# Minibinder design against hydrogenase 2 maturation protease

Hydrogenase 2 maturation protease trims the C-terminus of the large subunit of a nickel-iron hydrogenase. The site considered here consists mostly of loops, bordered by a short strand and parts of helices.

Target sequence: MSARILVAGIGNIFLGDDGFGSEVVRQTDLPQEDSGVRVTDYGIRGMHLAYDLLEGWDTLVLVDAVPNRGKPGTLHVFQADHESWSEAAGLDAHGMDPAEVFASLHALGGSPPYTVVVGCEAGSVDEGMGLTEPVAEAVPRAARAVKEIVAALQTPASTESLREEC

Starting minibinder, 76 residues: NPFAGLLLDVRADGRRFTARVPPDALVVRGPGNRVTVYFMVETDDGYDLPVRARVDDARDPGRLRVVRAALYPRRQ

Backbone model:
């Protein structure tokens, strides 16, 4: 059985760079038919993401804006530590907060899967549609990173299989 | 959510929809009694319809009006 991978874009497209995750997943072209991969823009629908996570996913790839550390448009790819997630919670206290999604998942009786975050430092989250230039320029790079992560997660442990040749 | 169930006339990309505010809409309070409501609904023909709506006074929820909407093909 292939790994089951959920690629989730989150954020509020009406709050500037908080629309990053939504824009990335809408530009991410991945084969989804019979591949075990689902690519979905959840926007601000955190309960929908929590419900979908009950479906037994092996990996969540979460695409989201992260706090500005001085270089808007900078991409960060990291594994989420769900035990300390709320202490390291990201930029967006006014939109869909990943910590709130995982809390909802727990309340529903589920557990988060292995989670990789593809985050982009936001420049502006002021009211308005559209990404700032540095964040907009990061979108295709993030889409490529997502595709590379998914491809790596779908690769079986073929090195060990090859070494077992008789 | 005091706005859940309200019907809004939404225009996006030359199309017109009647959208019901879902129970999970995001309600953000602004100055005074102003409220901004964000939600996203799915159309029957496979589009996502994100909506930003606003009312100047939350005590009049029936005056909620669409400020902006978008229409996207539902990605995959």
């Amino acid at each position: 059985m292939s790994a089951r991978i959920l690629v989730a874009g989150i954020g509020n497209i009406f709050l500037g760079d908080d629309g990053f995750g939504s824009e990335v997943v809408r530009q991410t072209d991945l084969p989804q038919e019979d591949s075990g991969v689902r690519v979905t823009d959840y926007g601000i629908r955190g309960m929908h993401l929590a419900y979908d996570l009950l479906e037994g996913w092996d990996t969540l790839v979460l695409v989201d804006a992260v706090p500005n550390r001085g270089k808007p448009g900078t991409l960060h790819v990291f594994q989420a530590d769900h035990e300390s997630w709320s202490e390291a919670a990201g930029l967006d206290a006014h939109g869909m907060d990943p910590a709130e999604v995982f809390a909802s998942l727990h309340a529903l009786g589920g557990s988060p899967p292995y989670t990789v975050v593809v985050g982009c430092e936001a420049g502006s989250v002021d009211e308005g549609m559209g990404l700032t230039e540095p964040v907009a320029e990061a979108v295709p790079r993030a889409a490529r990173a997502v595709k590379e992560i998914v491809a790596a997660l779908q690769t079986p442990a073929s090195t060990e299989s090859l070494r077992e040749e008789c | 959510n005091p706005f859940a169930g309200l019907l809004l006339d939404v225009r996006a990309d030359g199309r017109r929809f009647t959208a019901r505010v879902p129970p999970d809409a995001l309600v953000v309070r602004g100055p005074g009694n102003r409220v901004t409501v964000y939600f996203m609904v799915e159309t029957d023909d496979g589009y996502d319809l994100p909506v930003r709506a606003r009312v100047d006074d939350a005590r009049d929820p029936g005056r909620l009006r669409v400020v902006r909407a978008a229409l996207y093909p539902r990605r995959q």

All structures and binding effects described here come from computation, not from measurement. Each mutant is made from the best design so far, called the template, and compared with it. The first template is the starting design, which has no reliably predicted position on the target.

1. With aspartate 24 to tyrosine and glutamine 76 to isoleucine, the binder is predicted to hold the target less tightly. Both swaps put more hydrophobic side chains in binder loops. Neither design has a dependable placement, so contacts cannot explain the difference. The starting design remains the template.

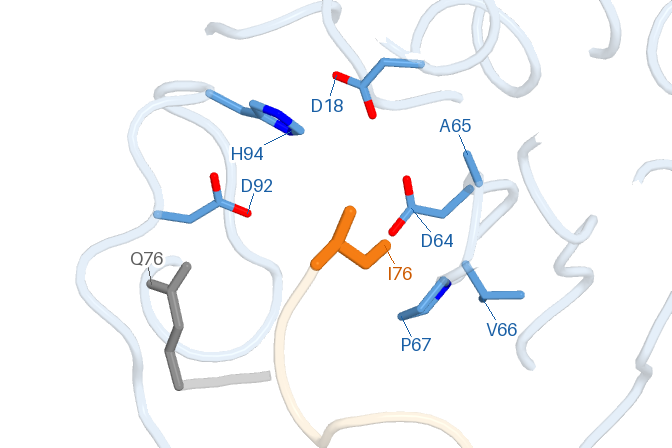
Glutamine 76 to isoleucine, with the old binder laid onto the new pose, showing the old side chain in gray, the new in orange and target residues including Asp64, Pro67 and His94 in blue. Each close-up shows one of several predicted models, with close polar atoms joined by dashes; the text counts only contacts that most of the models share.

2. In the presence of proline 50 to histidine, predicted binding is greatly enhanced. The binder now takes a defined position, with His50, in its fifth strand, resting against target Ile13 and Phe14. Proline lacks a backbone NH and often disturbs strands, so histidine may both regularize the sheet and offer a ring to this hydrophobic patch. The mutant becomes the template.

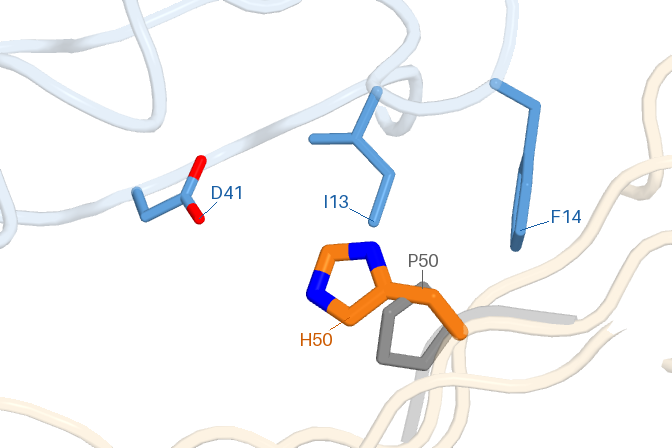
Proline 50 to histidine, beside target Ile13, Phe14 and Asp41.

3. Introduced together, methionine 40 to aspartate and arginine 54 to tyrosine are a large setback for predicted binding. In the template, Met40 of the fourth strand lies along the target loop from Tyr42 to Arg45, and Arg54 of the fifth forms a salt bridge with target Glu127. The mutant cannot be placed reliably. Lost packing, lost charge pairing or both could be responsible, and neither swap is kept.

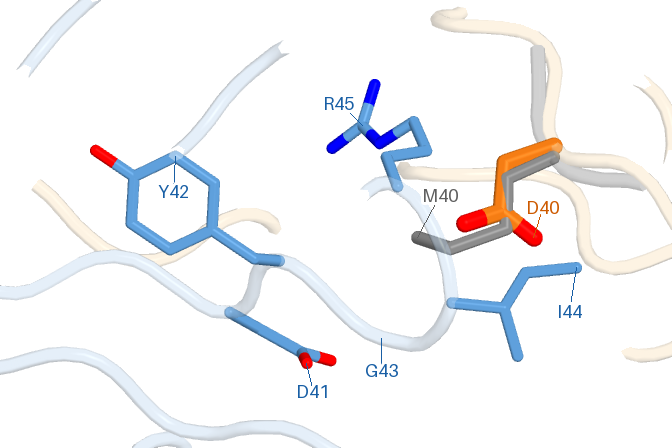
Methionine 40 to aspartate, laid onto the template's pose beside target Asp41 to Arg45.

4. Methionine 40 to arginine, on its own, is computed to be strongly affinity-reducing. Where methionine fitted against target Tyr42, Gly43, Ile44 and Arg45, the mutant has no trustworthy interface at all. A positive charge beside target Arg45 is a plausible cause. Met40 stays.

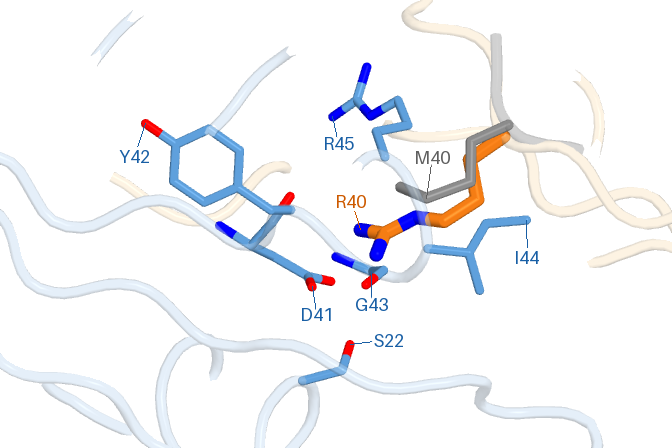
Methionine 40 to arginine, laid onto the template's pose beside target Ser22 and Asp41 to Arg45.

5. The mutant with leucine 26 to glutamine and arginine 68 to glutamate looks, in prediction, like a better binder than the template. Gln26, in the third strand, grazes target Asn12 and Ile44 as leucine did, and also reaches target Gly95. Glu68, in the sixth, keeps arginine's contacts with target Phe14 and Met129. Elsewhere, binder Tyr38 gains a hydrogen bond to target Glu127, and binder Asp48 is no longer close to the like-charged target Asp41. The benefit may therefore be indirect, and both swaps carry forward without separate credit.

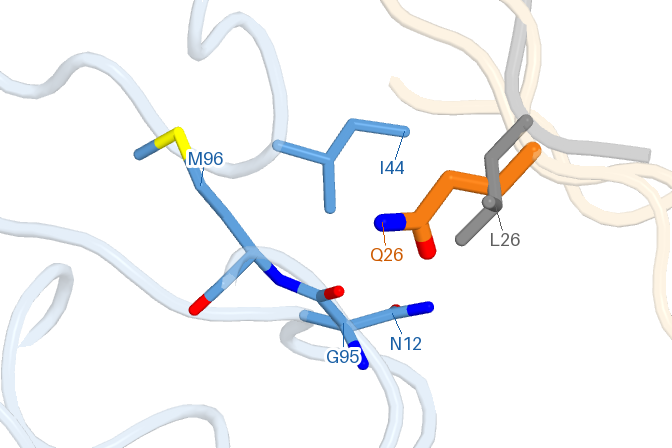
Leucine 26 to glutamine, beside target Asn12, Ile44, Gly95 and Met96.

6. For valine 28 to tyrosine with arginine 75 to aspartate, the modelled consequence for complex formation is a loss. Tyr28 adds a hydrogen bond to the backbone of target His94, where valine had no lasting contact. Asp75, however, gives up the loop arginine's hydrogen bonds to the backbone of target Val25 and Thr28 and its packing against target Val39 and Thr40. That probably outweighs the new bond, and both swaps are dropped.

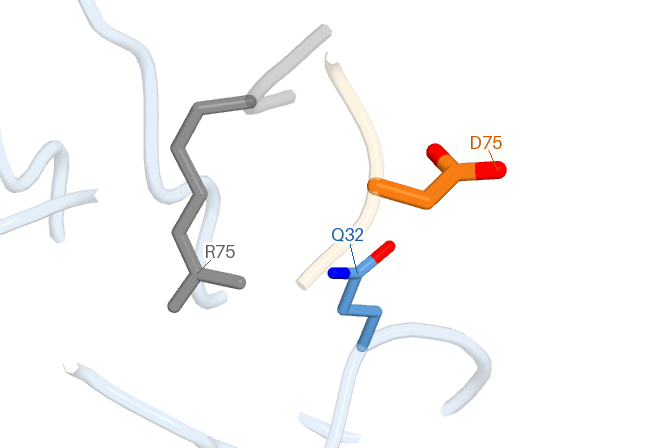
Arginine 75 to aspartate, with the old binder laid onto the new pose and target Gln32 drawn.

7. With alanine 69 to tyrosine, the binder is expected to bind less tightly. Alanine, in the sixth strand, only brushes target Phe14, and the much larger ring merely skims target Phe14 and Met129. Meanwhile, binder Met40 loses contact with target Tyr42 and Gly43, and binder Asp48 loses its salt bridge to target Arg45. The bulk seems to shift the binder for little return, so Ala69 stays.

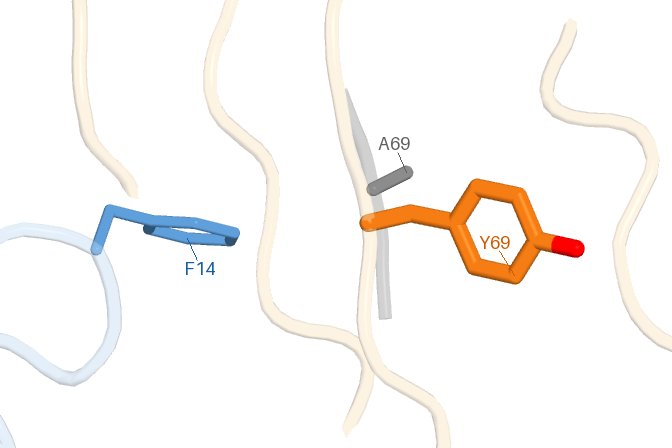
Alanine 69 to tyrosine, beside target Phe14.

8. In the presence of glutamate 42 to tryptophan and arginine 54 to histidine, predicted binding is diminished. Trp42, in the fourth strand, trades a salt bridge with target Arg45 for packing against target Thr40, Tyr42 and His48. His54 loses the bridge to target Glu127. Binder Asp48 also leaves target Arg45 and approaches target Asp41. The aromatic contact apparently fails to repay the poorer charge pairing, and the template stands.

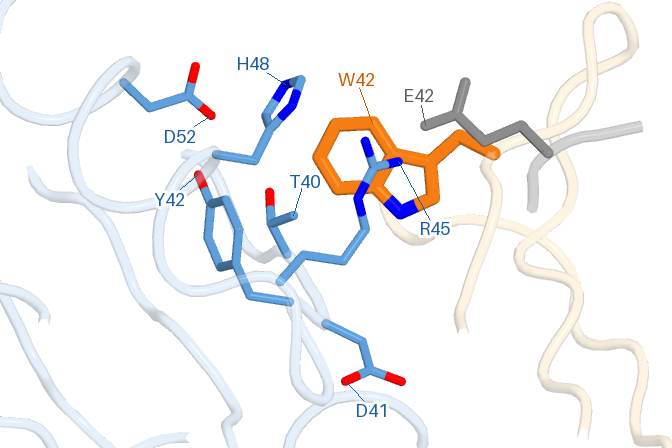
Glutamate 42 to tryptophan, among target residues including Thr40, Tyr42, Arg45 and His48.

9. Introduced into this template, the reversal of histidine 50 to proline is a setback for computed binding. Proline still meets target Ile13 and Phe14, but binder Met40 loses target Gly43, and binder Asp48 switches its salt bridge from target Arg45 to target Arg26, which also bonds to the backbone of binder Pro73. Histidine's value may thus lie in how it seats the sheet, more than in its own contacts. His50 is retained.

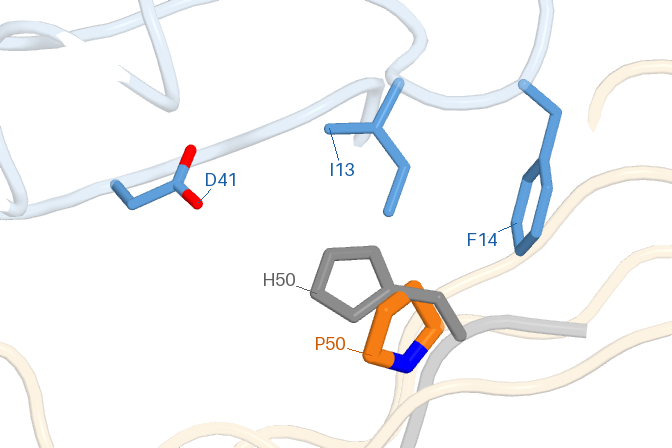
Histidine 50 to proline, beside target Ile13, Phe14 and Asp41.

10. The mutant with arginine 52 to methionine and tyrosine 72 to arginine is predicted to be a better binder than the template. Met52, in the fifth strand, stays against target Phe14 and replaces a salt bridge to target Glu127 with packing. In the sixth strand, Tyr72 leaned only on target Arg26. Arg72 keeps that contact despite the like charge, and adds packing with target Ile13, a hydrogen bond to target Ser22 and a salt bridge to target Glu23. Binder Arg75 gains contact with target Asp41, while binder Tyr38 loses its bond to target Glu127. The richer network is a plausible explanation, although neither swap is isolated here. Both join the template.

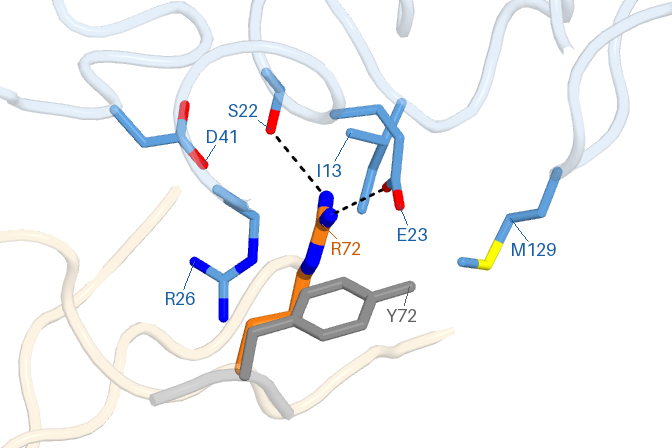
Tyrosine 72 to arginine, among target residues including Ile13, Ser22, Glu23 and Arg26.

11. Glutamate 42 to threonine with arginine 63 to lysine is computed to be about affinity-neutral. Thr42 makes only glancing contact with target Arg45 in place of a salt bridge, and binder loop position 63 has no persistent target contact either way. The bridge seems dispensable, perhaps because binder Asp48 pairs with the same arginine. The template is unchanged.

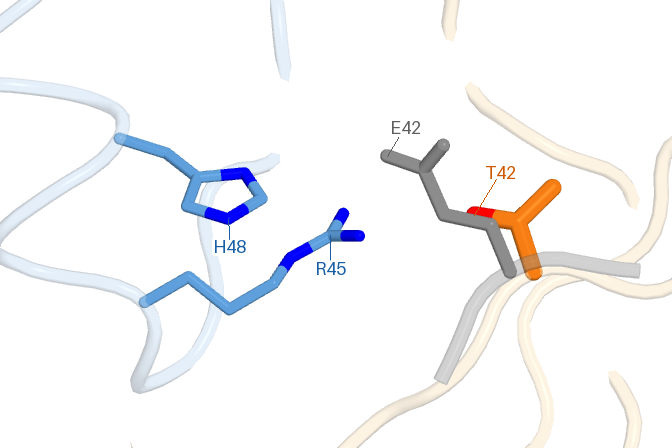
Glutamate 42 to threonine, beside target Arg45 and His48.

12. For histidine 50 to proline with methionine 52 to arginine, the predicted effect on complex formation is a loss. Both positions keep their hydrophobic partners, and Arg52 regains its bridge to target Glu127. Further bridges link binder Asp48 to target Arg26 and binder Arg72 to target Asp41. Yet binder Gln26 loses packing with target Ile44, and binder Met40 with target Tyr42 and Gly43. Extra charge pairs apparently do not replace a close fit along that loop. Neither reversal is kept.

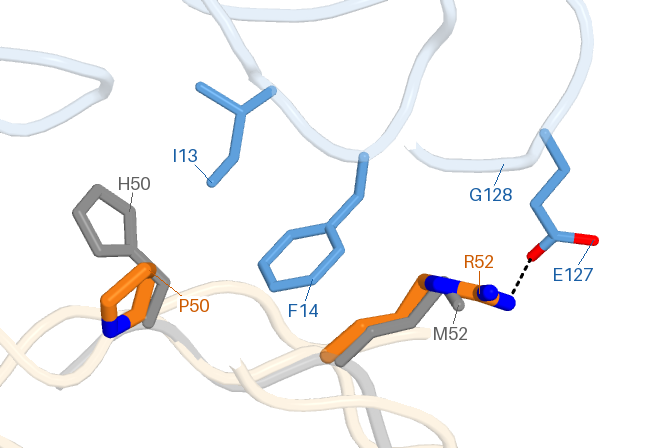
Methionine 52 to arginine and histidine 50 to proline, beside target Ile13, Phe14, Glu127 and Gly128.

13. With methionine 40 to glutamine and glutamine 76 to tryptophan, the binder is predicted to bind about as tightly. Gln40 gives up target Tyr42 and Gly43 but stays against target Ile44 and Arg45, adding a hydrogen bond to that isoleucine's backbone. Trp76 leaves target Arg38 and only grazes target Gln32. Unless the swaps offset each other, an uncharged, flexible side chain of similar length can stand in for methionine. The template stays as it is.

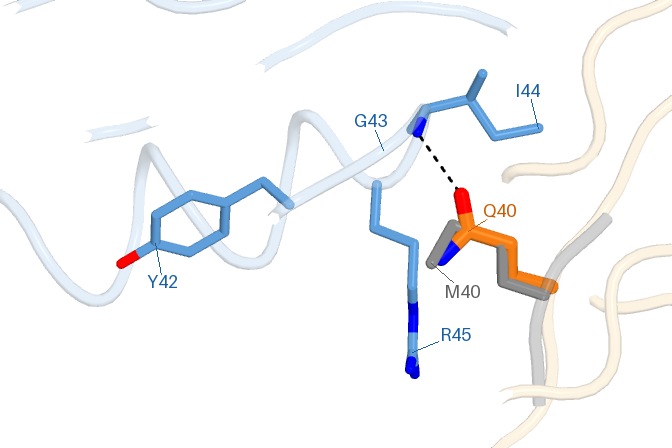
Methionine 40 to glutamine, beside target Tyr42 to Arg45.

14. In the presence of methionine 40 to arginine and glutamate 68 to lysine, modelled binding is diminished. Arg40 bonds to the backbone of target Asp41 but loses most of methionine's packing and brings its charge near target Arg45, whose bridge to binder Glu42 disappears. Lys68 keeps target Phe14 but not target Met129, and binder Arg75 loses target Thr40 and Asp41. Repulsion at position 40 would agree with mutant 4, though lysine may contribute. Both swaps are discarded.

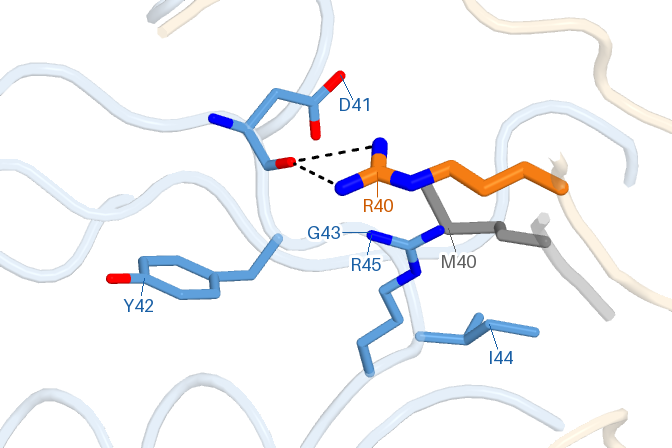
Methionine 40 to arginine, beside target Asp41 to Arg45.

15. Introduced together, methionine 40 to glutamate and arginine 72 to aspartate set predicted binding back. Glu40 looks well accommodated, lying along target Gly43 to Arg45 with a backbone hydrogen bond and a salt bridge. Asp72, however, loses the bonds to target Ser22 and Glu23 and scarcely reaches target Ile13 and Arg26. Binder Arg75 again loses target Thr40 and Asp41. The contacts point toward position 72 without proving it, and the template stands.

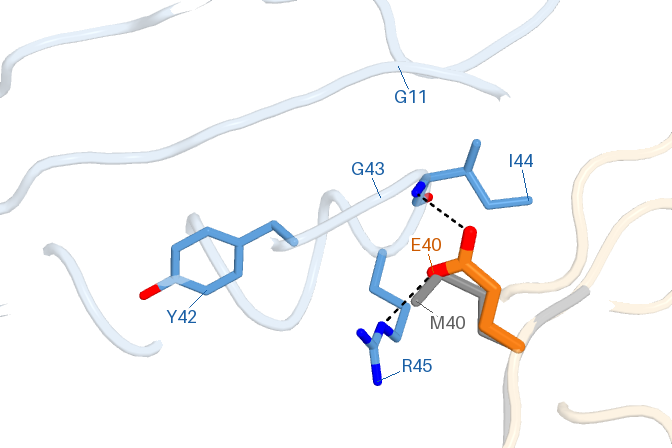
Methionine 40 to glutamate, beside target Gly11 and Tyr42 to Arg45.

16. Methionine 40 to tyrosine with arginine 72 to leucine is predicted to be strongly affinity-reducing. Tyr40 contacts and hydrogen-bonds to target Arg45 but abandons the rest of that loop, while Leu72 retains only target Arg26. Binder Glu42 loses its salt bridge, although binder Tyr38 gains target Ile44. A rigid ring may follow the loop poorly, and leucine cannot make arginine's polar bonds. Neither swap is kept.

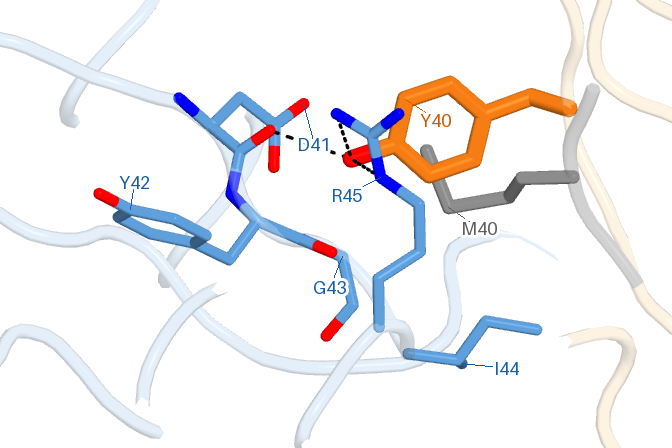
Methionine 40 to tyrosine, beside target Asp41 to Arg45.

17. The mutant with glutamate 42 to arginine and arginine 72 to glycine looks, as modelled, like a worse binder than the template. Arg42 faces target Arg45 with a like charge instead of an opposite one, and Gly72 keeps none of arginine's contacts. Binder Pro73 picks up target Arg26, but binder Gln26 loses target Ile44, and binder Arg75 loses target Thr28 and Val39. Either swap could account for the decline, and both are dropped.

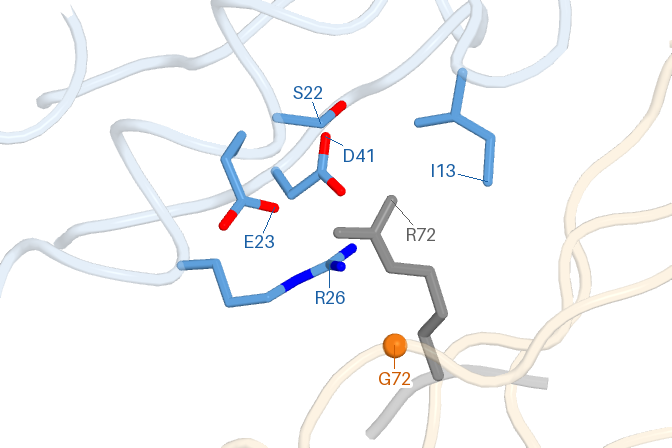
Arginine 72 to glycine, beside target Ile13, Ser22, Glu23, Arg26 and Asp41.

The best design overall is mutant 10, whose changes from the start are Gln26, His50, Met52, Glu68 and Arg72. It has a confidently modelled interface and is predicted to bind far better than the starting design.

Final sequence: NPFAGLLLDVRADGRRFTARVPPDAQVVRGPGNRVTVYFMVETDDGYDLHVMARVDDARDPGRLRVVEAALRPRRQ

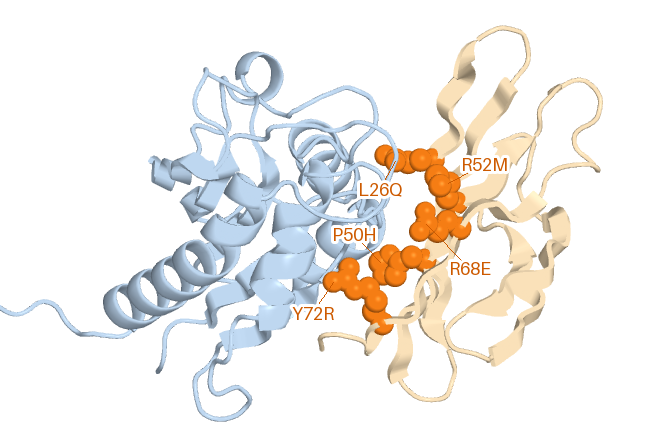
The final complex, with the target in pale blue, the binder in pale orange and side chains that differ from the start as orange spheres.

The predictions favor a binder sheet that covers target Ile13, Phe14 and Met129 with rings and aliphatic side-chain segments, supplied here by Tyr38, His50, Met52, Glu68 and Ala70. Histidine over proline at position 50 is the best-supported choice, having been tested alone in both directions. Along the target loop from Tyr42 to Arg45, they favor a flexible, uncharged residue at binder position 40, methionine or possibly glutamine. Nearby, binder Gln26 meets target Ile44 and bonds to the backbone of target Gly95.

Around this center, the favored design uses long arginines: Arg72 reaches target Ser22 and Glu23, Arg75 the backbone of target Val25 and Thr28, and Arg54 target Glu127. Every mutant that removes one is predicted to bind less well, although each also carries a second swap. Binder Glu42 and Asp48 both pair with target Arg45, and the first appears replaceable by threonine. The predictions disfavor positive charge facing target Arg45, proline at binder position 50, a bulky ring at binder position 69, and new contacts that come at the cost of those binder arginines.